The target was a DUF1844 domain-containing protein from Desulfovibrionales.

Target sequence: MSEDGQDDLKCVCSDLPQLDFGTFVLSMSSSALVHLGDVPEPESGRIVKNIPAAKQTIDILCMLESKTRGNLTDQESRLLRDMLFELRMKYVQHTD

Starting minibinder sequence: EDFREKYRNDPELKERALRMMREFYEQFPAFFGISPSELSESTRSAIRRFMGELAREDPELYEMMIFIMRDKLGVDVSEFDEMLRAAQ

The two are predicted to dock like this:
């Protein structure tokens, strides 16, 4: 009976769940699109532009691209690059 | 050049430039993700040909594209500046 408790503690090792970089990039990109006004805010269903917040989110993604250079899979690198290009293009469309 | 004013006041030219930038991105996606010195010479040569043809065929569109890349997106366009000067 006592070994079940020890096996439970042993099975709960310190390994943290792996973060999915692709899902993280998609989440940040979705937030930027909401701030750009291209996607309705999920909770209200309304278009609510916040261009400074969109720029901040895009700048964070740009920093991540720089900091992760050489450490991404080809698929992760393409995803980040593609999303940054699309967000930058939309940012230009919404600014003077 | 008055491309800041054209950017603000000619939405059709701006949209054409954005479409051309998408065509460029589709052919040369690595340009936006690494420094110019890390691109292969064959890729750099193909980029020069694309941009040189654009500058000759539609110099106004070329200049608007360069303006957006440099002044709105902060992209290093120094290689294109040398191509433009060599074409003079």

All structures and binding outcomes described here were computed predictions, and none was measured experimentally.

## Variant 1

The binder's loop residue A30, which only grazed target R81, was changed from A to L. The variant ranked higher than the starting design and became the incumbent. L30 lay against target R81 as binder P29 withdrew, and binder I34 met target R69. The longer side chain probably reached the arginine's aliphatic stem more easily.

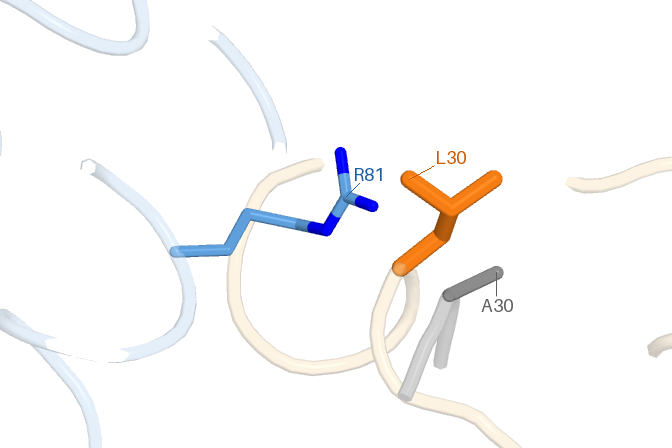
A to L at position 30 beside target R81, with the old side chain gray, the new one orange and the target blue. These views use one predicted model apiece and draw its polar contacts as dashes; the discussion ignores those that don't recur across predictions.

## Variant 2

F to Y at position 67 altered a helix 4 residue with no lasting target contact. Predicted binding was essentially unchanged. Y67 also found no partner, which presumably left its hydroxyl little to contribute.

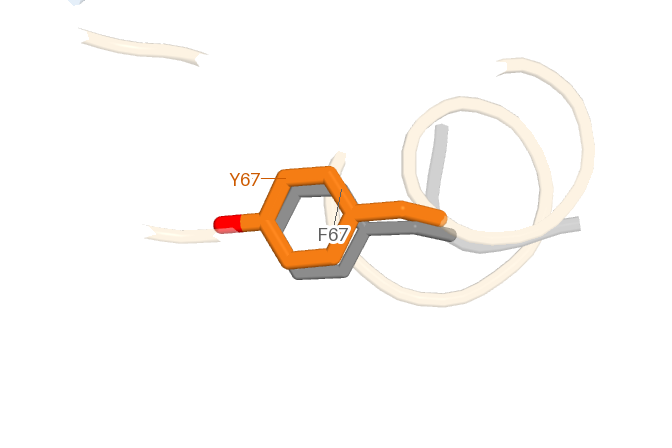
F to Y at position 67, with no target residue near enough to show.

## Variant 3

Helix 2 received K to D at position 14 and Y to F at position 25. K14 had hydrogen-bonded to the backbone of target V92 and T95, while Y25 had hydrogen-bonded to target R81 and D82 and rested against F85. The variant ranked far lower and could not be placed reliably on the target. Losing the amine and hydroxyl donors was a plausible cause, although their effects were not separated.

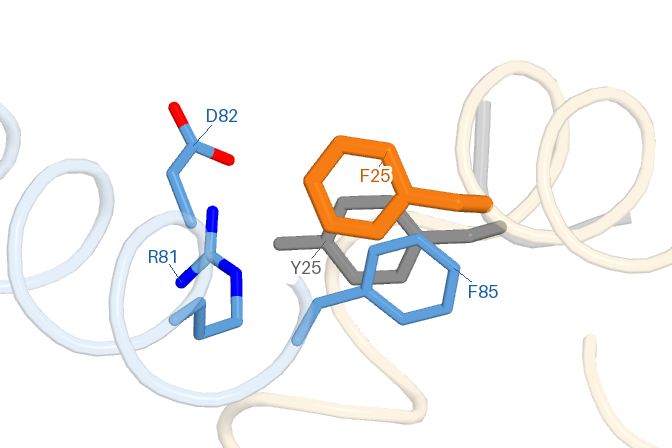
Y to F at position 25, overlaid on the earlier pose beside target R81, D82 and F85.

## Variant 4

P to E at position 29 accompanied E to I at position 38. In the loop, P29 had brushed target R81, and E38 had formed a salt bridge with target R69. The ranking hardly moved. E29 made a backbone hydrogen bond with target R81, I38 leaned on R69, and binder F31 reached target R88, perhaps offsetting the lost salt bridge and lost packing by binder L30 and F32.

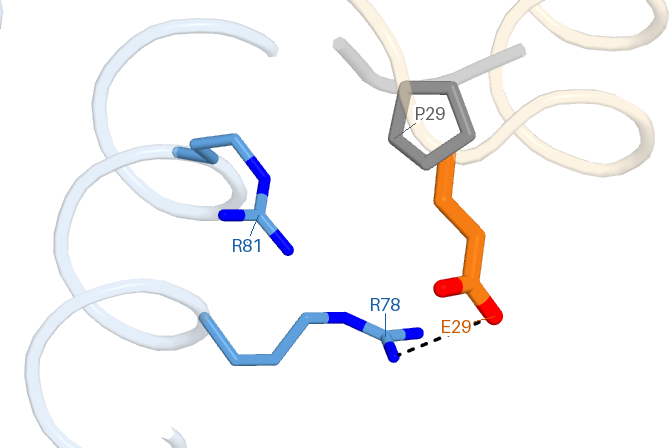
P to E at position 29, near target R78 and R81.

## Variant 5

I to L at position 34 reshaped a loop side chain lying against target R69. The variant ranked about level with the incumbent. L34 only skimmed the arginine, suggesting that the isoleucine's contact had contributed little.

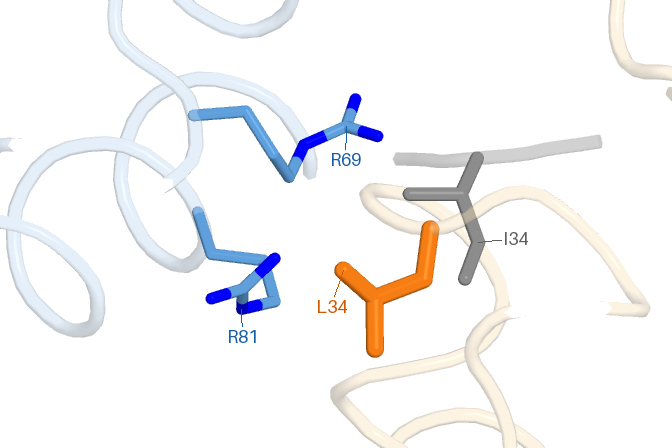
I to L at position 34, near target R69 and R81.

## Variant 6

G to R at position 33 enlarged a loop residue whose backbone had hydrogen-bonded to target R69. This was predicted to impair binding. R33 settled against target R81 instead, binder L30 lost its contact there, and binder Y25 and F32 lost backbone hydrogen bonds. The arginine may have crowded the leucine or distorted a loop suited to glycine.

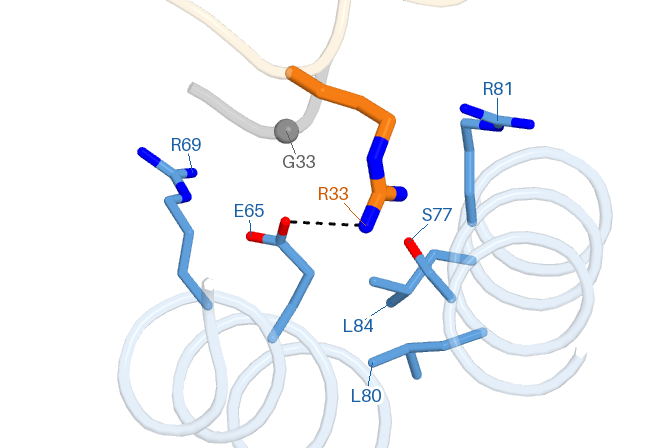
G to R at position 33, with target residues including E65, R69 and R81.

## Variant 7

This variant combined L to V at position 18, Y to I at position 25 and P to W at position 29. On the target, L18 had touched V92 and Q93, Y25 had engaged R81, D82 and F85, and P29 had grazed R81. Binding was predicted to be much weaker, and no dependable pose emerged. Isoleucine could not reproduce the tyrosine's hydrogen bonds, but the smaller valine or bulky tryptophan might also have mattered.

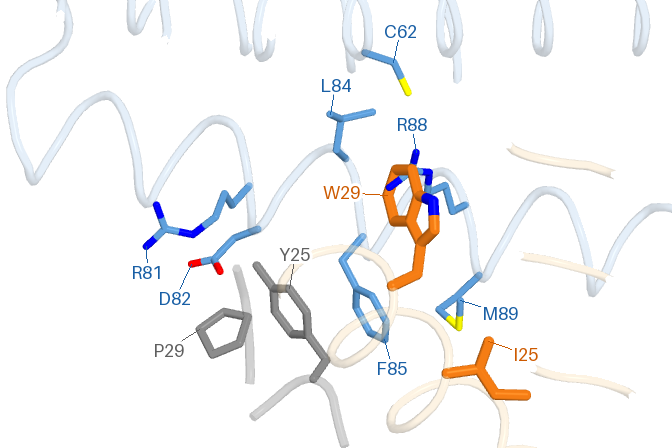
Y to I at position 25 and P to W at position 29, overlaid on the earlier pose near target R81, D82, F85 and R88.

## Variant 8

K to S at position 72 shortened a helix 4 residue that had hydrogen-bonded to the backbone of target D96. The variant ranked lower. S72 merely brushed target V92, and binder Y7, F32 and I34 also lost contacts. Serine was probably too short to reach the target's terminal loop.

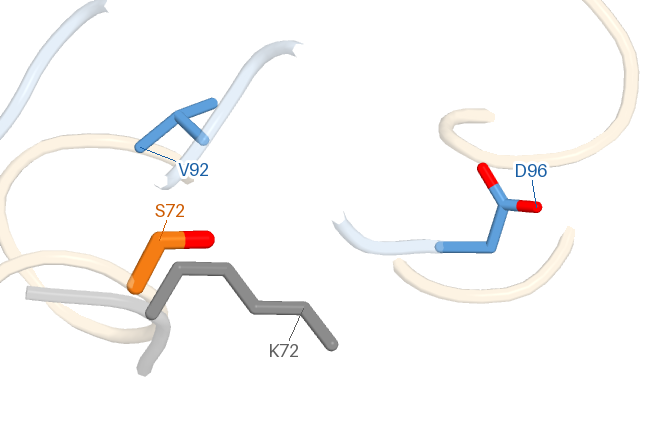
K to S at position 72, near target V92 and D96.

## Variant 9

Y to V at position 25 was paired with I to V at position 68. Y25 had engaged target R81, D82 and F85, and I68 had rested on target V92. The pair was predicted to impair binding severely, leaving the binder's placement uncertain. Lost hydrogen bonds, reduced hydrophobic contact and valine's modest helix propensity could all have contributed.

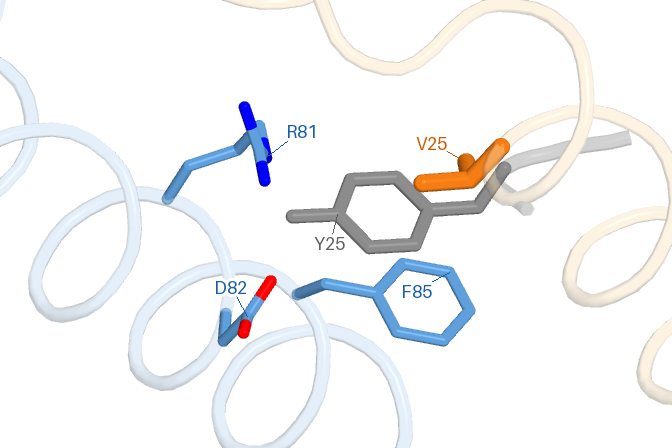
Y to V at position 25, near target R81, D82 and F85.

## Variant 10

The replacements were Y to N at position 7, Y to L at position 25 and L to Q at position 73. Y7 had contacted target V92, T95 and D96, Y25 had held target R81, D82 and F85, and L73 had lain against target R88 and V92. The variant ranked far below the incumbent. Without a trustworthy pose, the missing Y25 hydroxyl and the new polarity at position 73 remained only possible explanations.

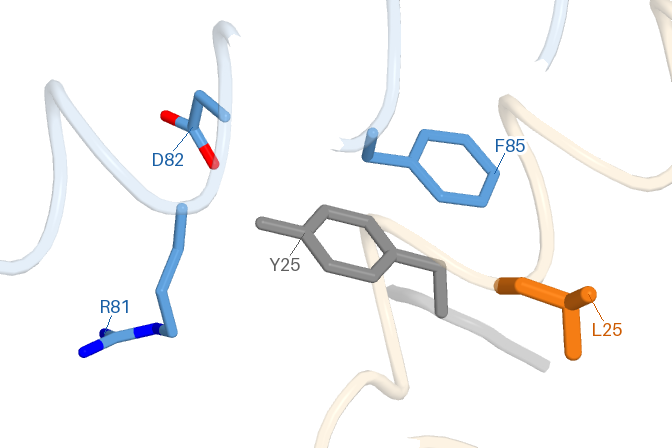
Y to L at position 25, overlaid on the earlier pose beside target R81, D82 and F85.

## Variant 11

I to P at position 34 came with L to V at position 54. I34 had touched target R69, whereas L54, in helix 3, had no persistent target contact. The variant was predicted to bind more tightly and became the incumbent. P34 met target E65 as well as R69, binder S35 took over from G33 in hydrogen-bonding to R69, and binder R22 reached target M89. Proline may have stiffened the loop in a useful shape, though V54, still without a partner, could have helped indirectly.

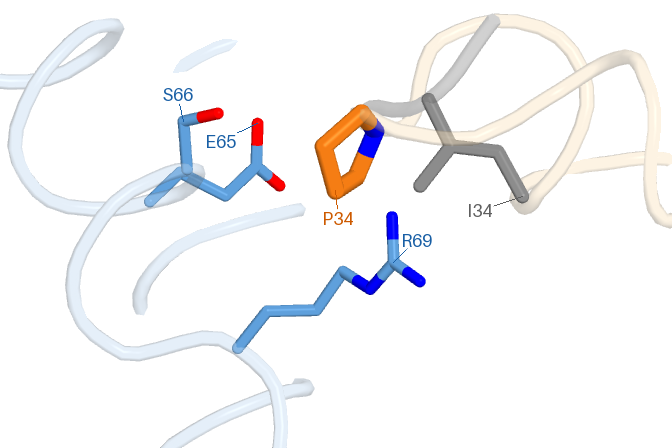
I to P at position 34, near target E65, S66 and R69.

## Variant 12

K to Q at position 14, F to Y at position 32 and K to R at position 72 were introduced together. K14 had bonded to the target backbone at V92 and T95, K72 had done so at D96, and F32 had contacted target F85 and R88. Predicted binding weakened greatly. Q14 only grazed target V92 and Q93, and Y32 kept F85 but lost the backbone bond with R88. R72 engaged target V92 and T95, apparently without making up for the losses.

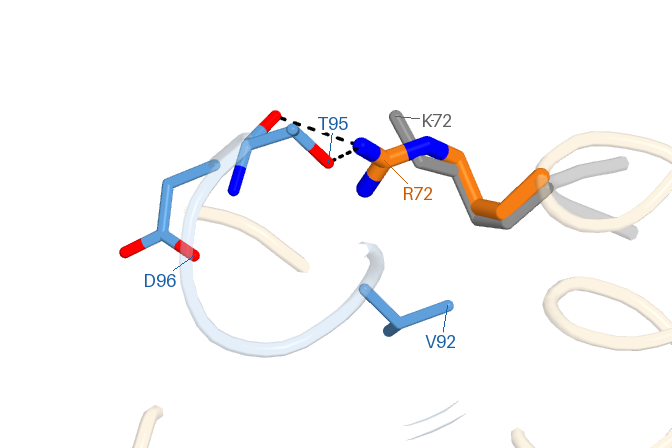
K to R at position 72, near target V92, T95 and D96.

## Variant 13

This variant carried R to A at position 8, R to Y at position 22 and K to L at position 72. R8 and K72 had contacted target D96, while R22 had formed a salt bridge with target E86 and touched F85 and M89. It ranked lower. A8 lost contact, Y22 retained the packing but offered E86 an uncharged hydrogen bond, and L72 rested on target V92, which binder K14 released. Removing positive charges near acidic target residues was a likely cost.

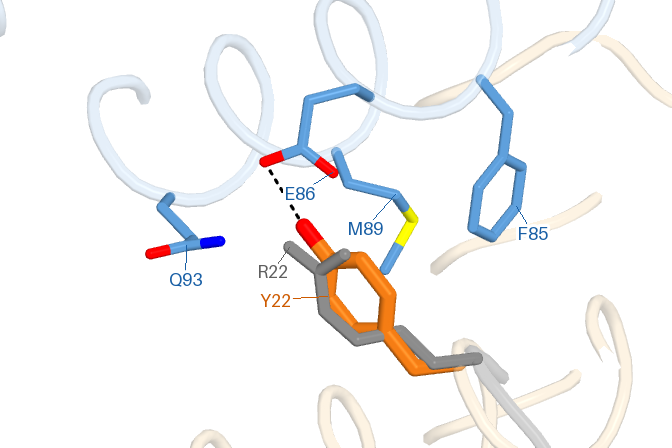
R to Y at position 22, near target F85, E86, M89 and Q93.

## Variant 14

M to R at position 20 and E to D at position 79 altered residues in helices 2 and 5 that lacked stable target contacts. Predicted binding stayed much the same. Neither new side chain engaged the target, which probably explained the tolerance.

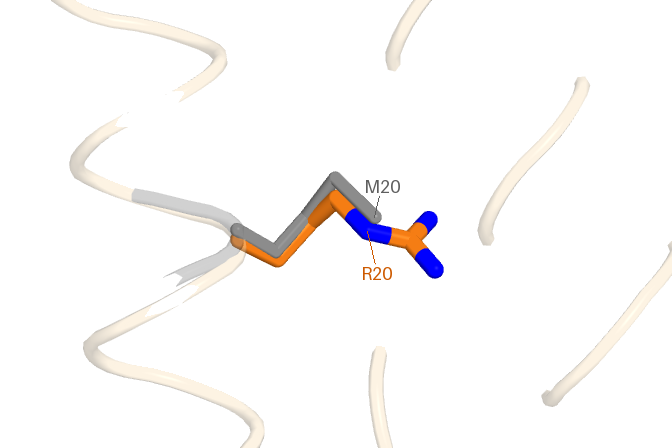
M to R at position 20, with no target residue close enough to draw.

## Variant 15

Y to A at position 25 was combined with E to H at position 60. Y25 had engaged target R81, D82 and F85, while E60 had no regular target partner. The variant was predicted to bind more weakly. A25 still touched F85, but the hydrogen bonds disappeared, as did binder L30's packing against R81. Since H60 remained unengaged, the missing tyrosine was the likelier cause. The drop was milder than with earlier Y25 replacements, but both the incumbent and the accompanying replacements differed.

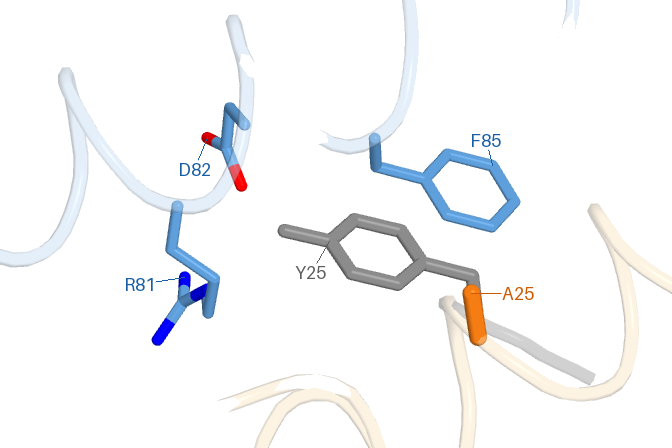
Y to A at position 25, near target R81, D82 and F85.

## Variant 16

M to P at position 21 replaced a helix 2 residue nestled against target M89. The variant ranked far lower and yielded no credible pose. Proline lacks a backbone amide hydrogen, so it probably disrupted the helix carrying binder K14, R22 and Y25, besides removing the methionine contact.

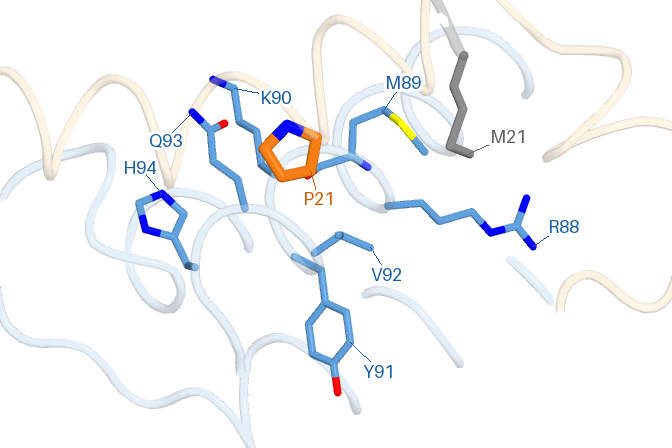
M to P at position 21, overlaid on the earlier pose near target R88, M89 and V92.

## Variant 17

Y to N at position 7, L to I at position 18 and F to Y at position 67 were made together. Y7 had contacted target V92, T95 and D96, L18 had touched target V92 and Q93, and F67 had no consistent target contact. The combination was predicted to improve binding and became the incumbent. N7 left the interface, I18 added target M89, and Y67 grazed target D96. Binder K14 gained a hydrogen bond to the backbone of target Q93, and binder K72 gained one to T95. Broader packing and better-placed lysines may have outweighed the loss of Y7, but no single replacement could be credited.

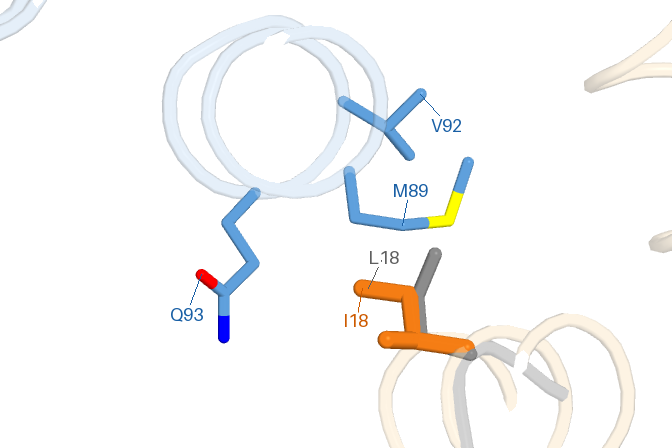
L to I at position 18, near target M89, V92 and Q93.

## Variant 18

K to G at position 14 was joined by M to T at position 21 and E to D at position 38. K14 had bonded to the backbone of target V92, Q93 and T95, M21 had touched target M89, and E38 had paired with target R69. The variant ranked much lower. G14 and D38 lost their partners, although T21 touched target F85 and M89. The missing lysine bonds and an acid too short for the salt bridge were plausible causes, as was a less stable helix 2.

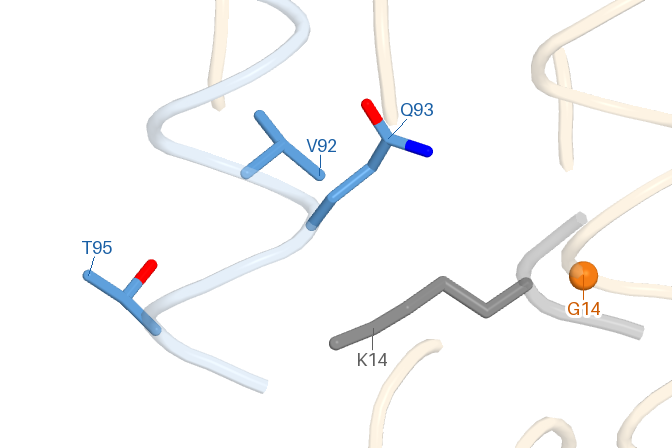
K to G at position 14, near target V92, Q93 and T95.

## Variant 19

D to A at position 81 removed a charge from binder helix 5, at a site without sustained target contact. The ranking was about the same. A81 likewise stayed clear of the target, suggesting that the charge mattered little.

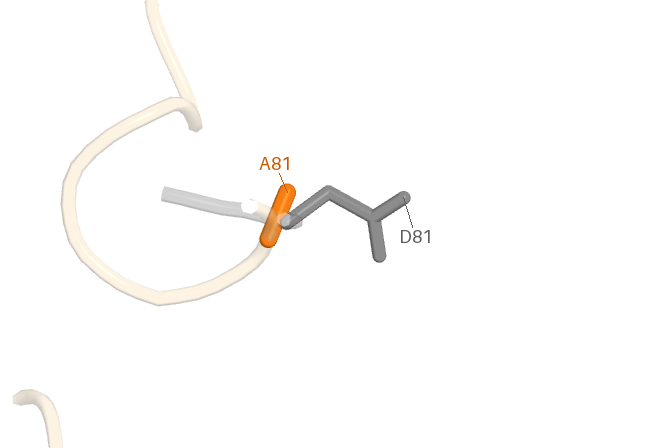
D to A at binder position 81, with no target residue within drawing range.

## What the predictions favored

Variant 17 was the best design and ranked far higher than the start, with a confidently predicted interface. It carried the new residues N7, I18, L30, P34, V54 and Y67.

Final sequence: EDFREKNRNDPELKERAIRMMREFYEQFPLFFGPSPSELSESTRSAIRRFMGEVAREDPELYEMMIYIMRDKLGVDVSEFDEMLRAAQ

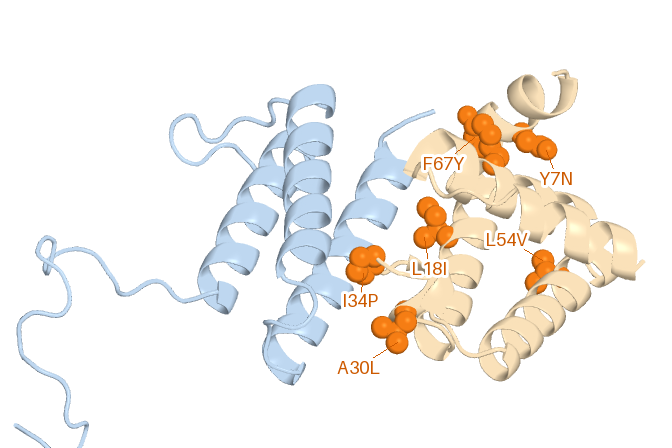
The final complex, with the target pale blue, the binder pale orange and side chains differing from the start as orange spheres.

The predictions favored hydrophobic side chains at binder positions 18, 21, 32, 68 and 73, covering target F85, M89 and V92. Around this patch they favored long polar residues: lysines at 14 and 72 for the target's terminal backbone, arginine at 22 for target E86, and tyrosine at 25 for target R81 and D82. The preferred binder loop placed leucine at 30 against target R81, kept glycine at 33, and gathered P34, S35 and E38 around target R69. Many of these preferences rested on modelled contacts or combined replacements.

The predictions argued against proline within helix 2, arginine at position 33 and a short side chain at 72. Every variant replacing K14 or Y25 also ranked lower, although neither was changed alone, and replacements confined to positions outside the interface made little difference.